# Antibody mutations at a mixed surface of a DUF2188 protein

The site on this bacterial DUF2188 domain-containing protein posed a problem of mixed chemistry. Aromatic and aliphatic side chains lay among charged groups and exposed loop backbone, so an antibody Fv had to cover nonpolar surface while accommodating polar atoms. All structures and effects came from comparing computed models of the complex, and none was measured.

Target: MTNSYAPEVQCDHSGKWYGNALRFASESEAQKNVRDLASRWTLVHNTRVVPSEDPPNYRWDDTLGLVRITGGDDKHVAPDHTATL

Starting Fv: VH: DVQLQESGPSLVKPSQTLSLTCSVTGDSIINEPSSWIRKFPGNRLEYMGYVFNPGSIAYNPSLKSRISITRDTSKNQYYLDLNSVTTEDTATYYCANGAPSYWGQGTLVTVSA VL: DIVLTQSPATLSVTPGNSVSLSCRASQSVSNWLHWYQQKSHESPRLLIKYASTLESGIPSRFSGSGSGTDFTLSINSVETEDFGMYFCQQSYDTPVTFGGGTKLEIK

Folding the sequences together gives this model.
Amino acid sequence: MTNSYAPEVQCDHSGKWYGNALRFASESEAQKNVRDLASRWTLVHNTRVVPSEDPPNYRWDDTLGLVRITGGDDKHVAPDHTATL
Amino acid sequence: DVQLQESGPSLVKPSQTLSLTCSVTGDSIINEPSSWIRKFPGNRLEYMGYVFNPGSIAYNPSLKSRISITRDTSKNQYYLDLNSVTTEDTATYYCANGAPSYWGQGTLVTVSA
Amino acid sequence: DIVLTQSPATLSVTPGNSVSLSCRASQSVSNWLHWYQQKSHESPRLLIKYASTLESGIPSRFSGSGSGTDFTLSINSVETEDFGMYFCQQSYDTPVTFGGGTKLEIK
Repeated sequence: MTNSYAPEVQCDHSGKWYGNALRFASESEAQKNVRDLASRWTLVHNTRVVPSEDPPNYRWDDTLGLVRITGGDDKHVAPDHTATL
Repeated sequence: DVQLQESGPSLVKPSQTLSLTCSVTGDSIINEPSSWIRKFPGNRLEYMGYVFNPGSIAYNPSLKSRISITRDTSKNQYYLDLNSVTTEDTATYYCANGAPSYWGQGTLVTVSA
Repeated sequence: DIVLTQSPATLSVTPGNSVSLSCRASQSVSNWLHWYQQKSHESPRLLIKYASTLESGIPSRFSGSGSGTDFTLSINSVETEDFGMYFCQQSYDTPVTFGGGTKLEIK
């Protein structure tokens, strides 16, 4: 069951995807976040957004950027859909 | 504005573990990678590694299993542990995030008997 | 590892003149080459990303060019605040590597 969307990046040619603890309520917000990261982090070769069962913890504001939602938890640890990575 | 500040010992004896802390203000470290870079005497820079998420870590192979980079998002801090240091690890250590676009001021760590 | 070789090691210039700094990669890095400035007693500052894209807030007298293995940082009309070290860095492949630097100093 999808409750949020998580940004992921590739930072080399290994094919490995790297995630973080951010979970957005919409795919659009996660895409904005990960594209902003790619514009600021020169190791980012590719980006994607994957569905997650974790509850959302942040939203993306077009002016303020990353904003914690009420009750958002920075410590999501649930495996993404690619837990073998 | 994002600001990073390194803290830790300035002198470490050979064979010990060098432990440094990076304190970040102005943005959450959850939002971008947390990295360590060092500058040796003679101006050579080495990208030591980064952590993007608890399970998303990349280290420079030259440091092999000697390096550990960890984070505490509740304190907005991240850490460097470098084991079994030698005098060749004497360098100015920078924490950095982003591109890296934001660098700390750097801290000189001398490894000497 | 991808080796970045910067030349010259030291470049002496009178303010107002223009200079070019070279960075050569041991294998192609496409456009994944970035330039940093480090002034005395300061932290490095990103100038140019992806070979030629000027970072926000960097003066337009800085420009970058090249792709593949040969890259150039150009500074038109050097100002006194520009003296210091310049490093190239590749993010094409792991490990990330830096060039040895070029020291830009007053003539």

Numbering is sequential along each chain. Antibody residues carry HC (heavy chain) or LC (light chain), and unprefixed residues belong to the target. The starting Fv served as the initial running best.

## CDR-H1 and the light-chain contacts

HC N31D replaced a CDR-H1 asparagine that hydrogen-bonded to N33 and rested on L66. Its effect on the target was a probable wash. The aspartate kept L66 but lost N33, and HC F52 left Y18. The bond to N33 appeared dispensable.

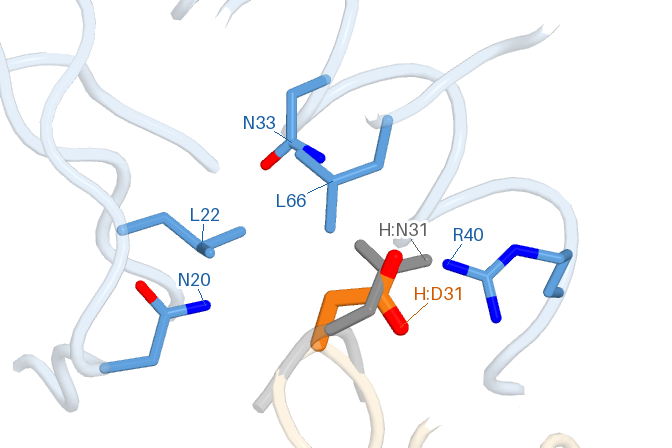
HC N31D near N33, R40 and L66, with the old side chain gray, the new one orange and target residues blue. Only one of the repeated predictions is pictured each time, with dashes for its possible hydrogen bonds; a bond that most other predictions lack is treated as absent in the text.

LC Y92G removed a CDR-L3 ring that lay against H13, at a position whose backbone bonded to H13 and H45. The variant's affinity probably stayed level with the running best. The pose shifted, and of this residue's contacts only the backbone bond to H13 survived. New contacts, including HC P54 on V77, may have offset the losses.

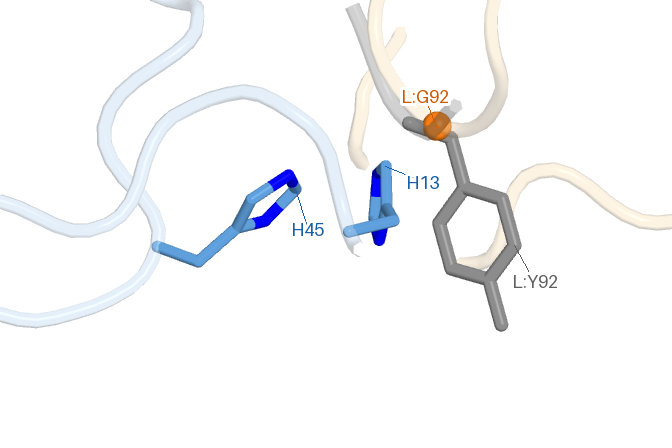
LC Y92G with H13 and H45.

LC Y50F took the hydroxyl from a CDR-L2 tyrosine that touched T42. With this mutation, the running best was predicted to be matched as a binder. Phenylalanine still met T42, suggesting that the hydroxyl added little.

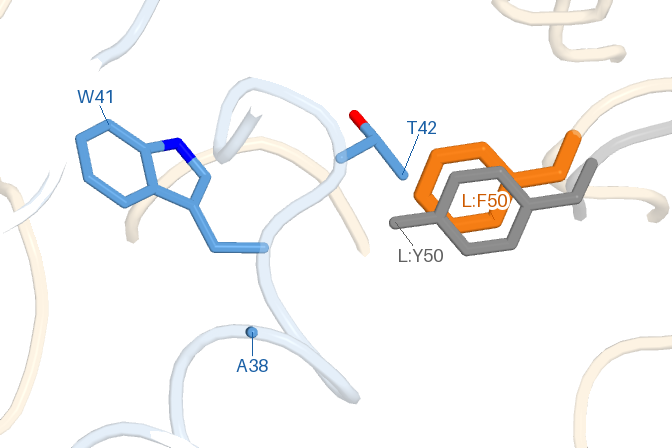
LC Y50F with A38, W41 and T42.

## CDR-H2 and CDR-L3 along the target's loops

HC S56I altered a CDR-H2 serine that contacted Y18 and hydrogen-bonded to the G19 backbone. The predicted effect on binding was neutral. In a shifted pose, isoleucine lay against both residues without the hydrogen bond, perhaps trading it evenly for nonpolar contact.

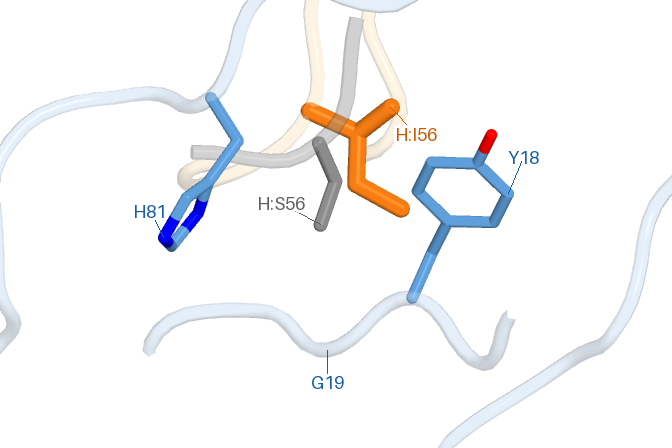
HC S56I with Y18, G19 and H81.

LC S91R introduced arginine into CDR-L3, where serine touched L43 and bonded to the T42 backbone and, through its own backbone, to H45. Affinity probably sank far below the running best. No reliable pose emerged, so the cause was uncertain, but a long, charged side chain may not have fitted so close to the target's backbone.

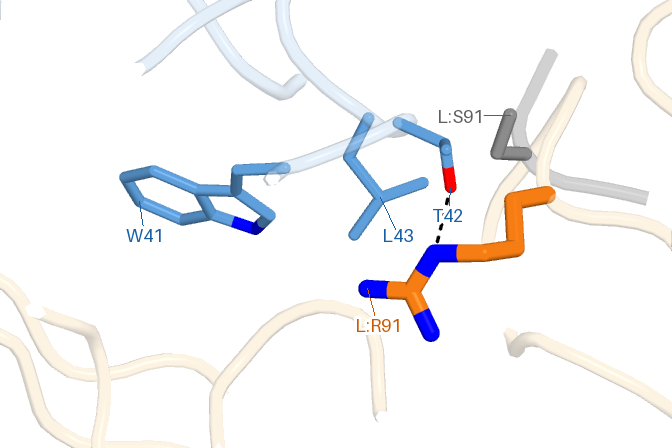
LC S91R with W41, T42 and L43.

LC S91H put an imidazole in place of the same serine facing T42, L43 and H45. The running best was expected to remain the better binder. The pose was again uncertain, and crowding was a plausible explanation for both substitutions.

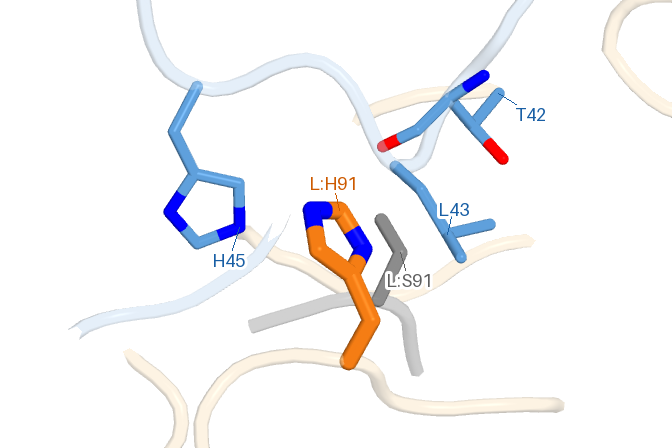
LC S91H laid onto the earlier design's pose, with T42, L43 and H45.

HC S56Y placed a ring at the serine adjoining Y18 and G19. For target binding, it was a probable wash. Tyrosine contacted Y18 and H81, and HC I57 gained backbone bonds to H81 and A83, while the bonds to G19 and N33 disappeared. As with isoleucine, gains and losses seemed to cancel.

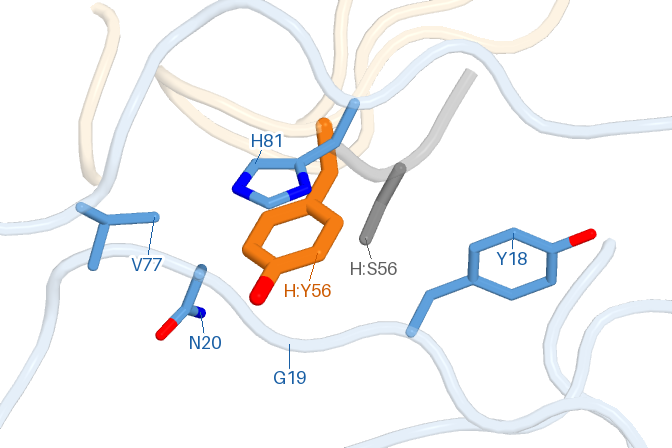
HC S56Y with Y18, G19 and H81.

LC Y92N substituted an amide for the tyrosine that engaged H13 and H45. Predicted affinity stayed level with the running best. Asparagine kept the packing and backbone bond with H13 and added a side-chain bond to it. Its link to H45 was lost, as was that of LC T94 to D12. The ring again looked optional.

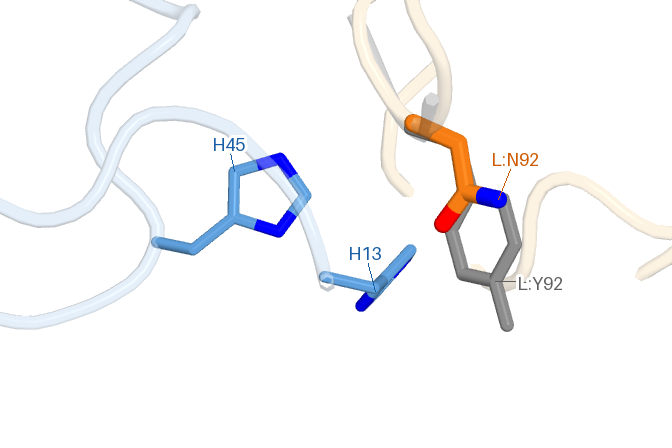
LC Y92N with H13 and H45.

## Aromatic side chains around W41, T42 and L43

LC Y50S removed the ring resting on T42. This design was expected to match the running best. Serine made no persistent contact with the target, implying that the ring, like its hydroxyl, contributed little.

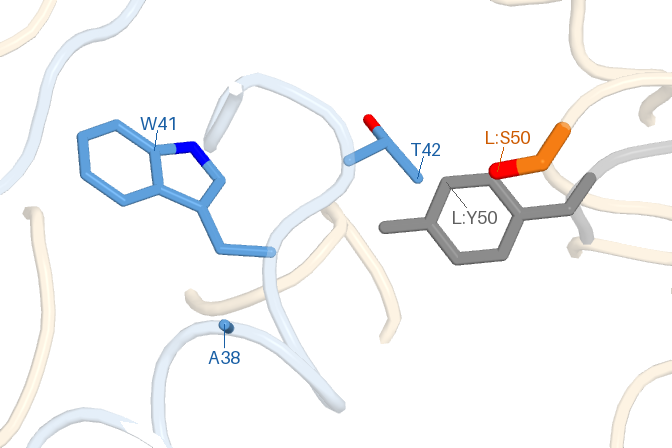
LC Y50S with A38, W41 and T42.

HC Y50F removed the hydroxyl from a CDR-H2 tyrosine set against C11, W41 and L43. The result was a large predicted improvement in binding, and this design became the running best. Phenylalanine kept those neighbors and added Y18, although HC F52 lost V9. The hydroxyl had shown no hydrogen bond to the target, so its removal probably spared the cost of burying a polar group in a nonpolar patch.

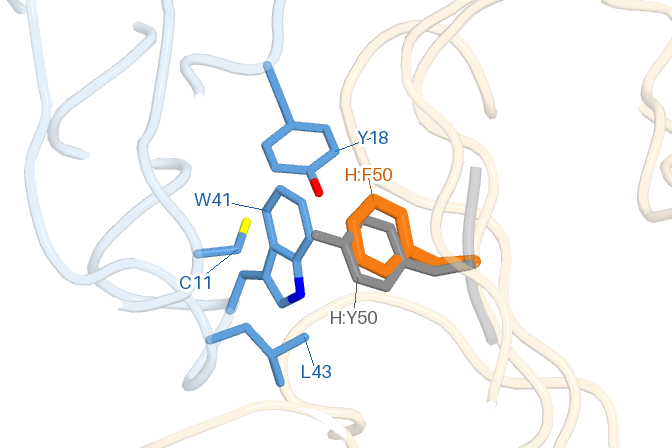
HC Y50F with C11, Y18, W41 and L43.

HC I57V, made with HC Y50F in place, shortened a CDR-H2 side chain that only grazed Y18. Affinity probably stayed level with the new running best. Valine was equally remote from Y18, consistent with a peripheral position.

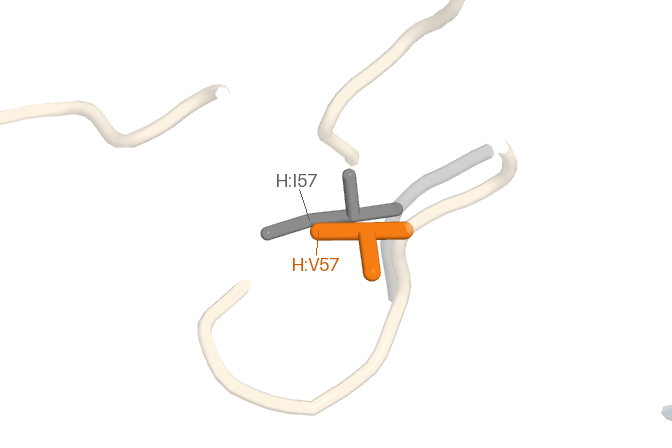
HC I57V, with no target residue close enough to be drawn.

LC S91N put an amide at the serine contacting T42, L43 and H45. The running best was predicted to be by far the better binder. Asparagine reproduced the serine's contacts, but nearby LC Y92 lost its bond to H45, LC T94 its packing on D12, and LC V96 its contact with L43. Even modest extra bulk apparently disturbed CDR-L3, in keeping with the arginine and histidine results.

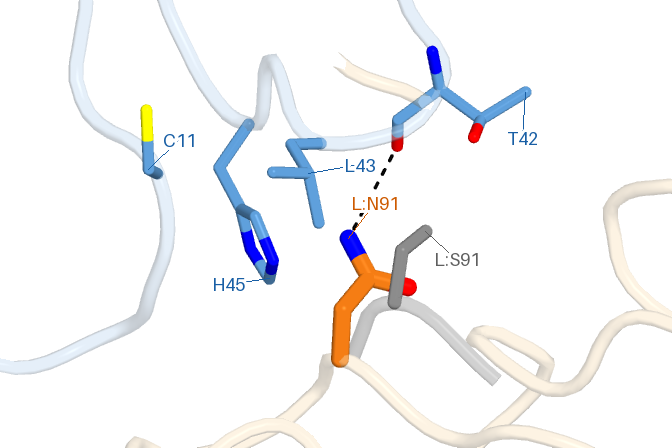
LC S91N with C11, T42, L43 and H45.

## The surroundings of R40

HC S101W installed tryptophan at a CDR-H3 position with no lasting target contact. The modelled effect on binding was negligible. The indole reached R40, but this added contact seemed to be worth little.

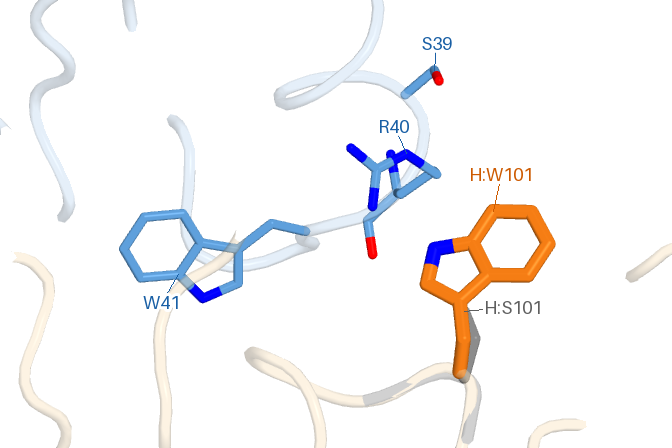
HC S101W with S39, R40 and W41.

HC E32N neutralized a CDR-H1 glutamate that formed a salt bridge with R40. Affinity probably rose above the running best, and the mutation was carried forward alongside HC Y50F. Asparagine hydrogen-bonded to R40 instead. The shorter, neutral side chain may have served the arginine at a lower cost in desolvation and flexibility, although the contacts alone did not explain the gain.

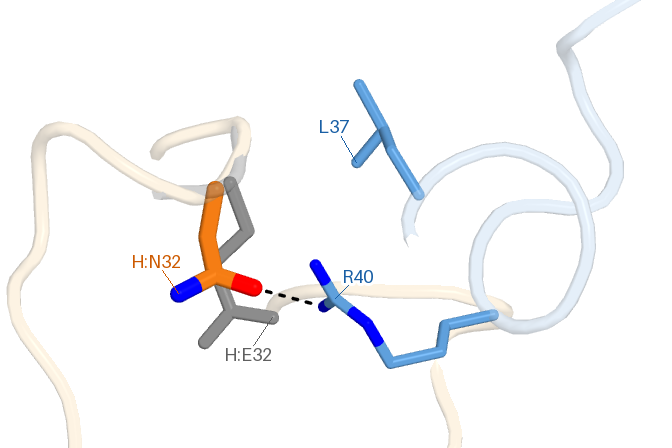
HC E32N with L37 and R40.

HC A99N enlarged a CDR-H3 alanine whose backbone bonded to R40 and T42. The variant was expected to bind about as well as the running best. Asparagine retained the backbone bond to R40, lay against R40 and T42, and bonded to the backbone of W41 and T42. These bonds may only have repaid the cost of stripping water from the amide.

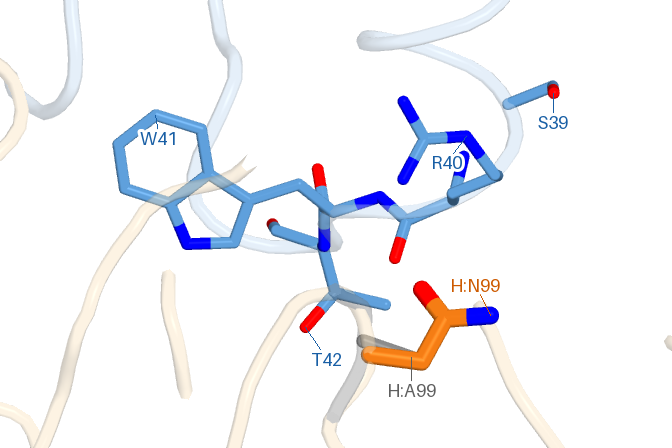
HC A99N with R40, W41 and T42.

## The H13 and Y18–A21 loop segments

LC Y92D brought a negative charge to the position that lay on H13 and made backbone bonds to H13 and H45. It was a probable wash for binding. Aspartate preserved those contacts and added a bond to H13, which LC D93 now also touched. The backbone bond to H13, shared by every variant here, may have mattered more than the side chain.

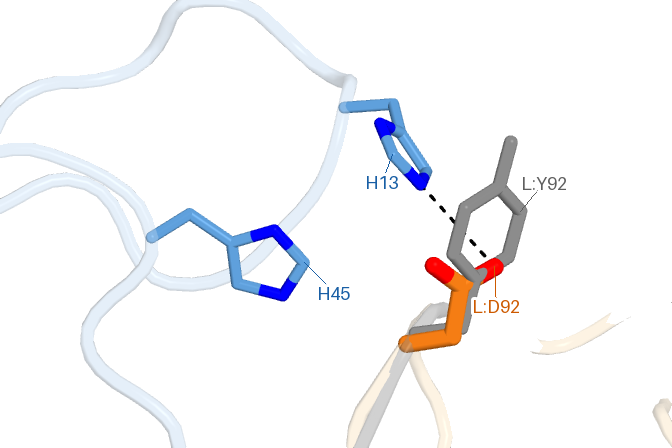
LC Y92D with H13 and H45.

HC N53G removed a CDR-H2 side chain that, in the running best, contacted N20, A21 and A78 and bonded to the H76 backbone. Predicted affinity rose, and this design became the running best. Glycine only brushed G19 and N20, while HC F52 regained V9. Less bulk or greater backbone freedom may have let the neighboring ring seat better.

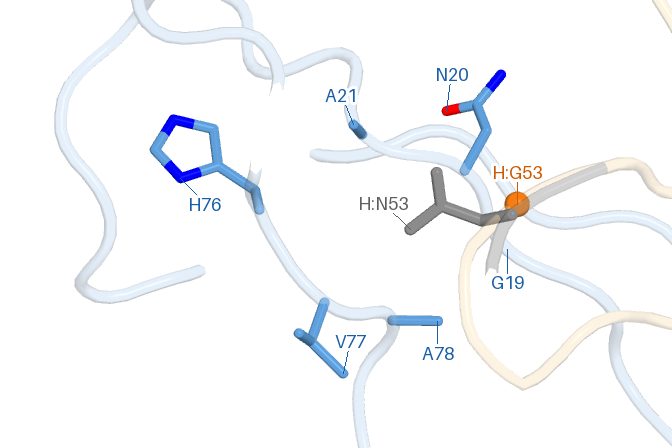
HC N53G with G19, N20, A21, H76 and A78.

HC I57S placed a small polar residue where isoleucine skimmed Y18. The running best was predicted to be matched as a binder. Serine also scarcely reached Y18, while HC S56 lost its contact there and HC I30 its backbone bond to N20. Like valine, it suggested that this side chain mattered little.

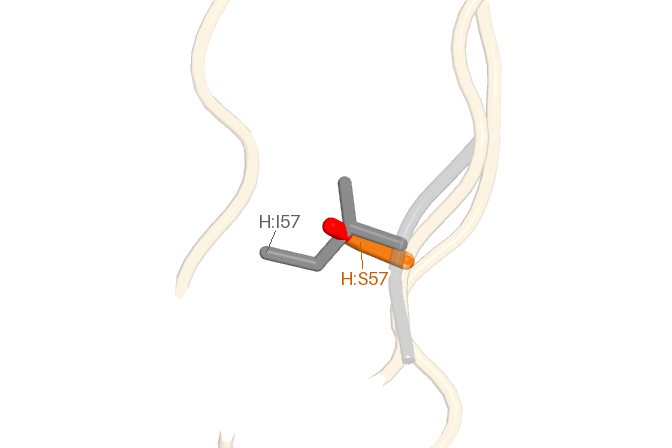
HC I57S, with no target residue near enough to be shown.

## The assembled interface

The best design overall combined HC E32N, HC Y50F and HC N53G with the unchanged light chain. It was predicted to bind far better than the starting Fv, through a confidently modelled interface.

Final Fv: VH: DVQLQESGPSLVKPSQTLSLTCSVTGDSIINNPSSWIRKFPGNRLEYMGFVFGPGSIAYNPSLKSRISITRDTSKNQYYLDLNSVTTEDTATYYCANGAPSYWGQGTLVTVSA VL: DIVLTQSPATLSVTPGNSVSLSCRASQSVSNWLHWYQQKSHESPRLLIKYASTLESGIPSRFSGSGSGTDFTLSINSVETEDFGMYFCQQSYDTPVTFGGGTKLEIK

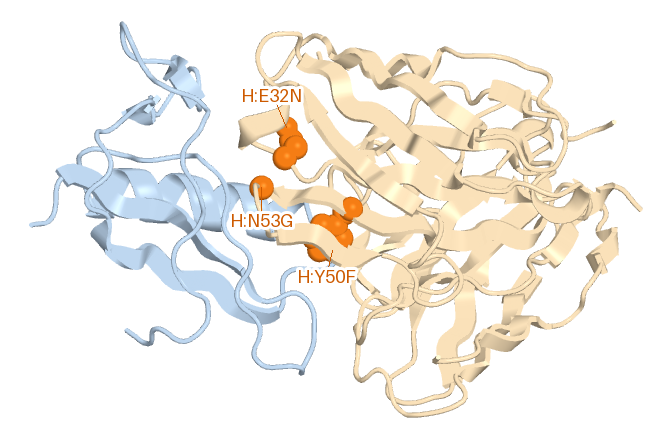
The final complex, with the target pale blue, the binder pale orange and side chains that differ from the start as orange spheres.

The predictions favored an aromatic center, with HC F50 and HC F52 covering V9, C11, Y18, L37, W41 and L43. HC position 50 did better without a hydroxyl, and HC position 53 with glycine in place of asparagine. Opposite R40, a neutral amide at HC position 32 was preferred to a carboxylate. HC I30 on A21 and L22, LC W32 on V44 and H45, and LC V96 on L43 supplied further packing, although they and HC F52 were never varied.

Polar recognition relied largely on backbone, with HC A99 bonding to R40 and T42 and CDR-L3 to H13, T42 and H45. LC position 91 favored its small serine, and every larger residue tried there lowered predicted binding. HC positions 31, 56, 57, 99 and 101 and LC positions 50 and 92 tolerated the substitutions tried without benefit. The models thus favored close nonpolar packing and small residues beside the target's loops, and argued against bulk at LC position 91 or an unpaired hydroxyl in the aromatic center.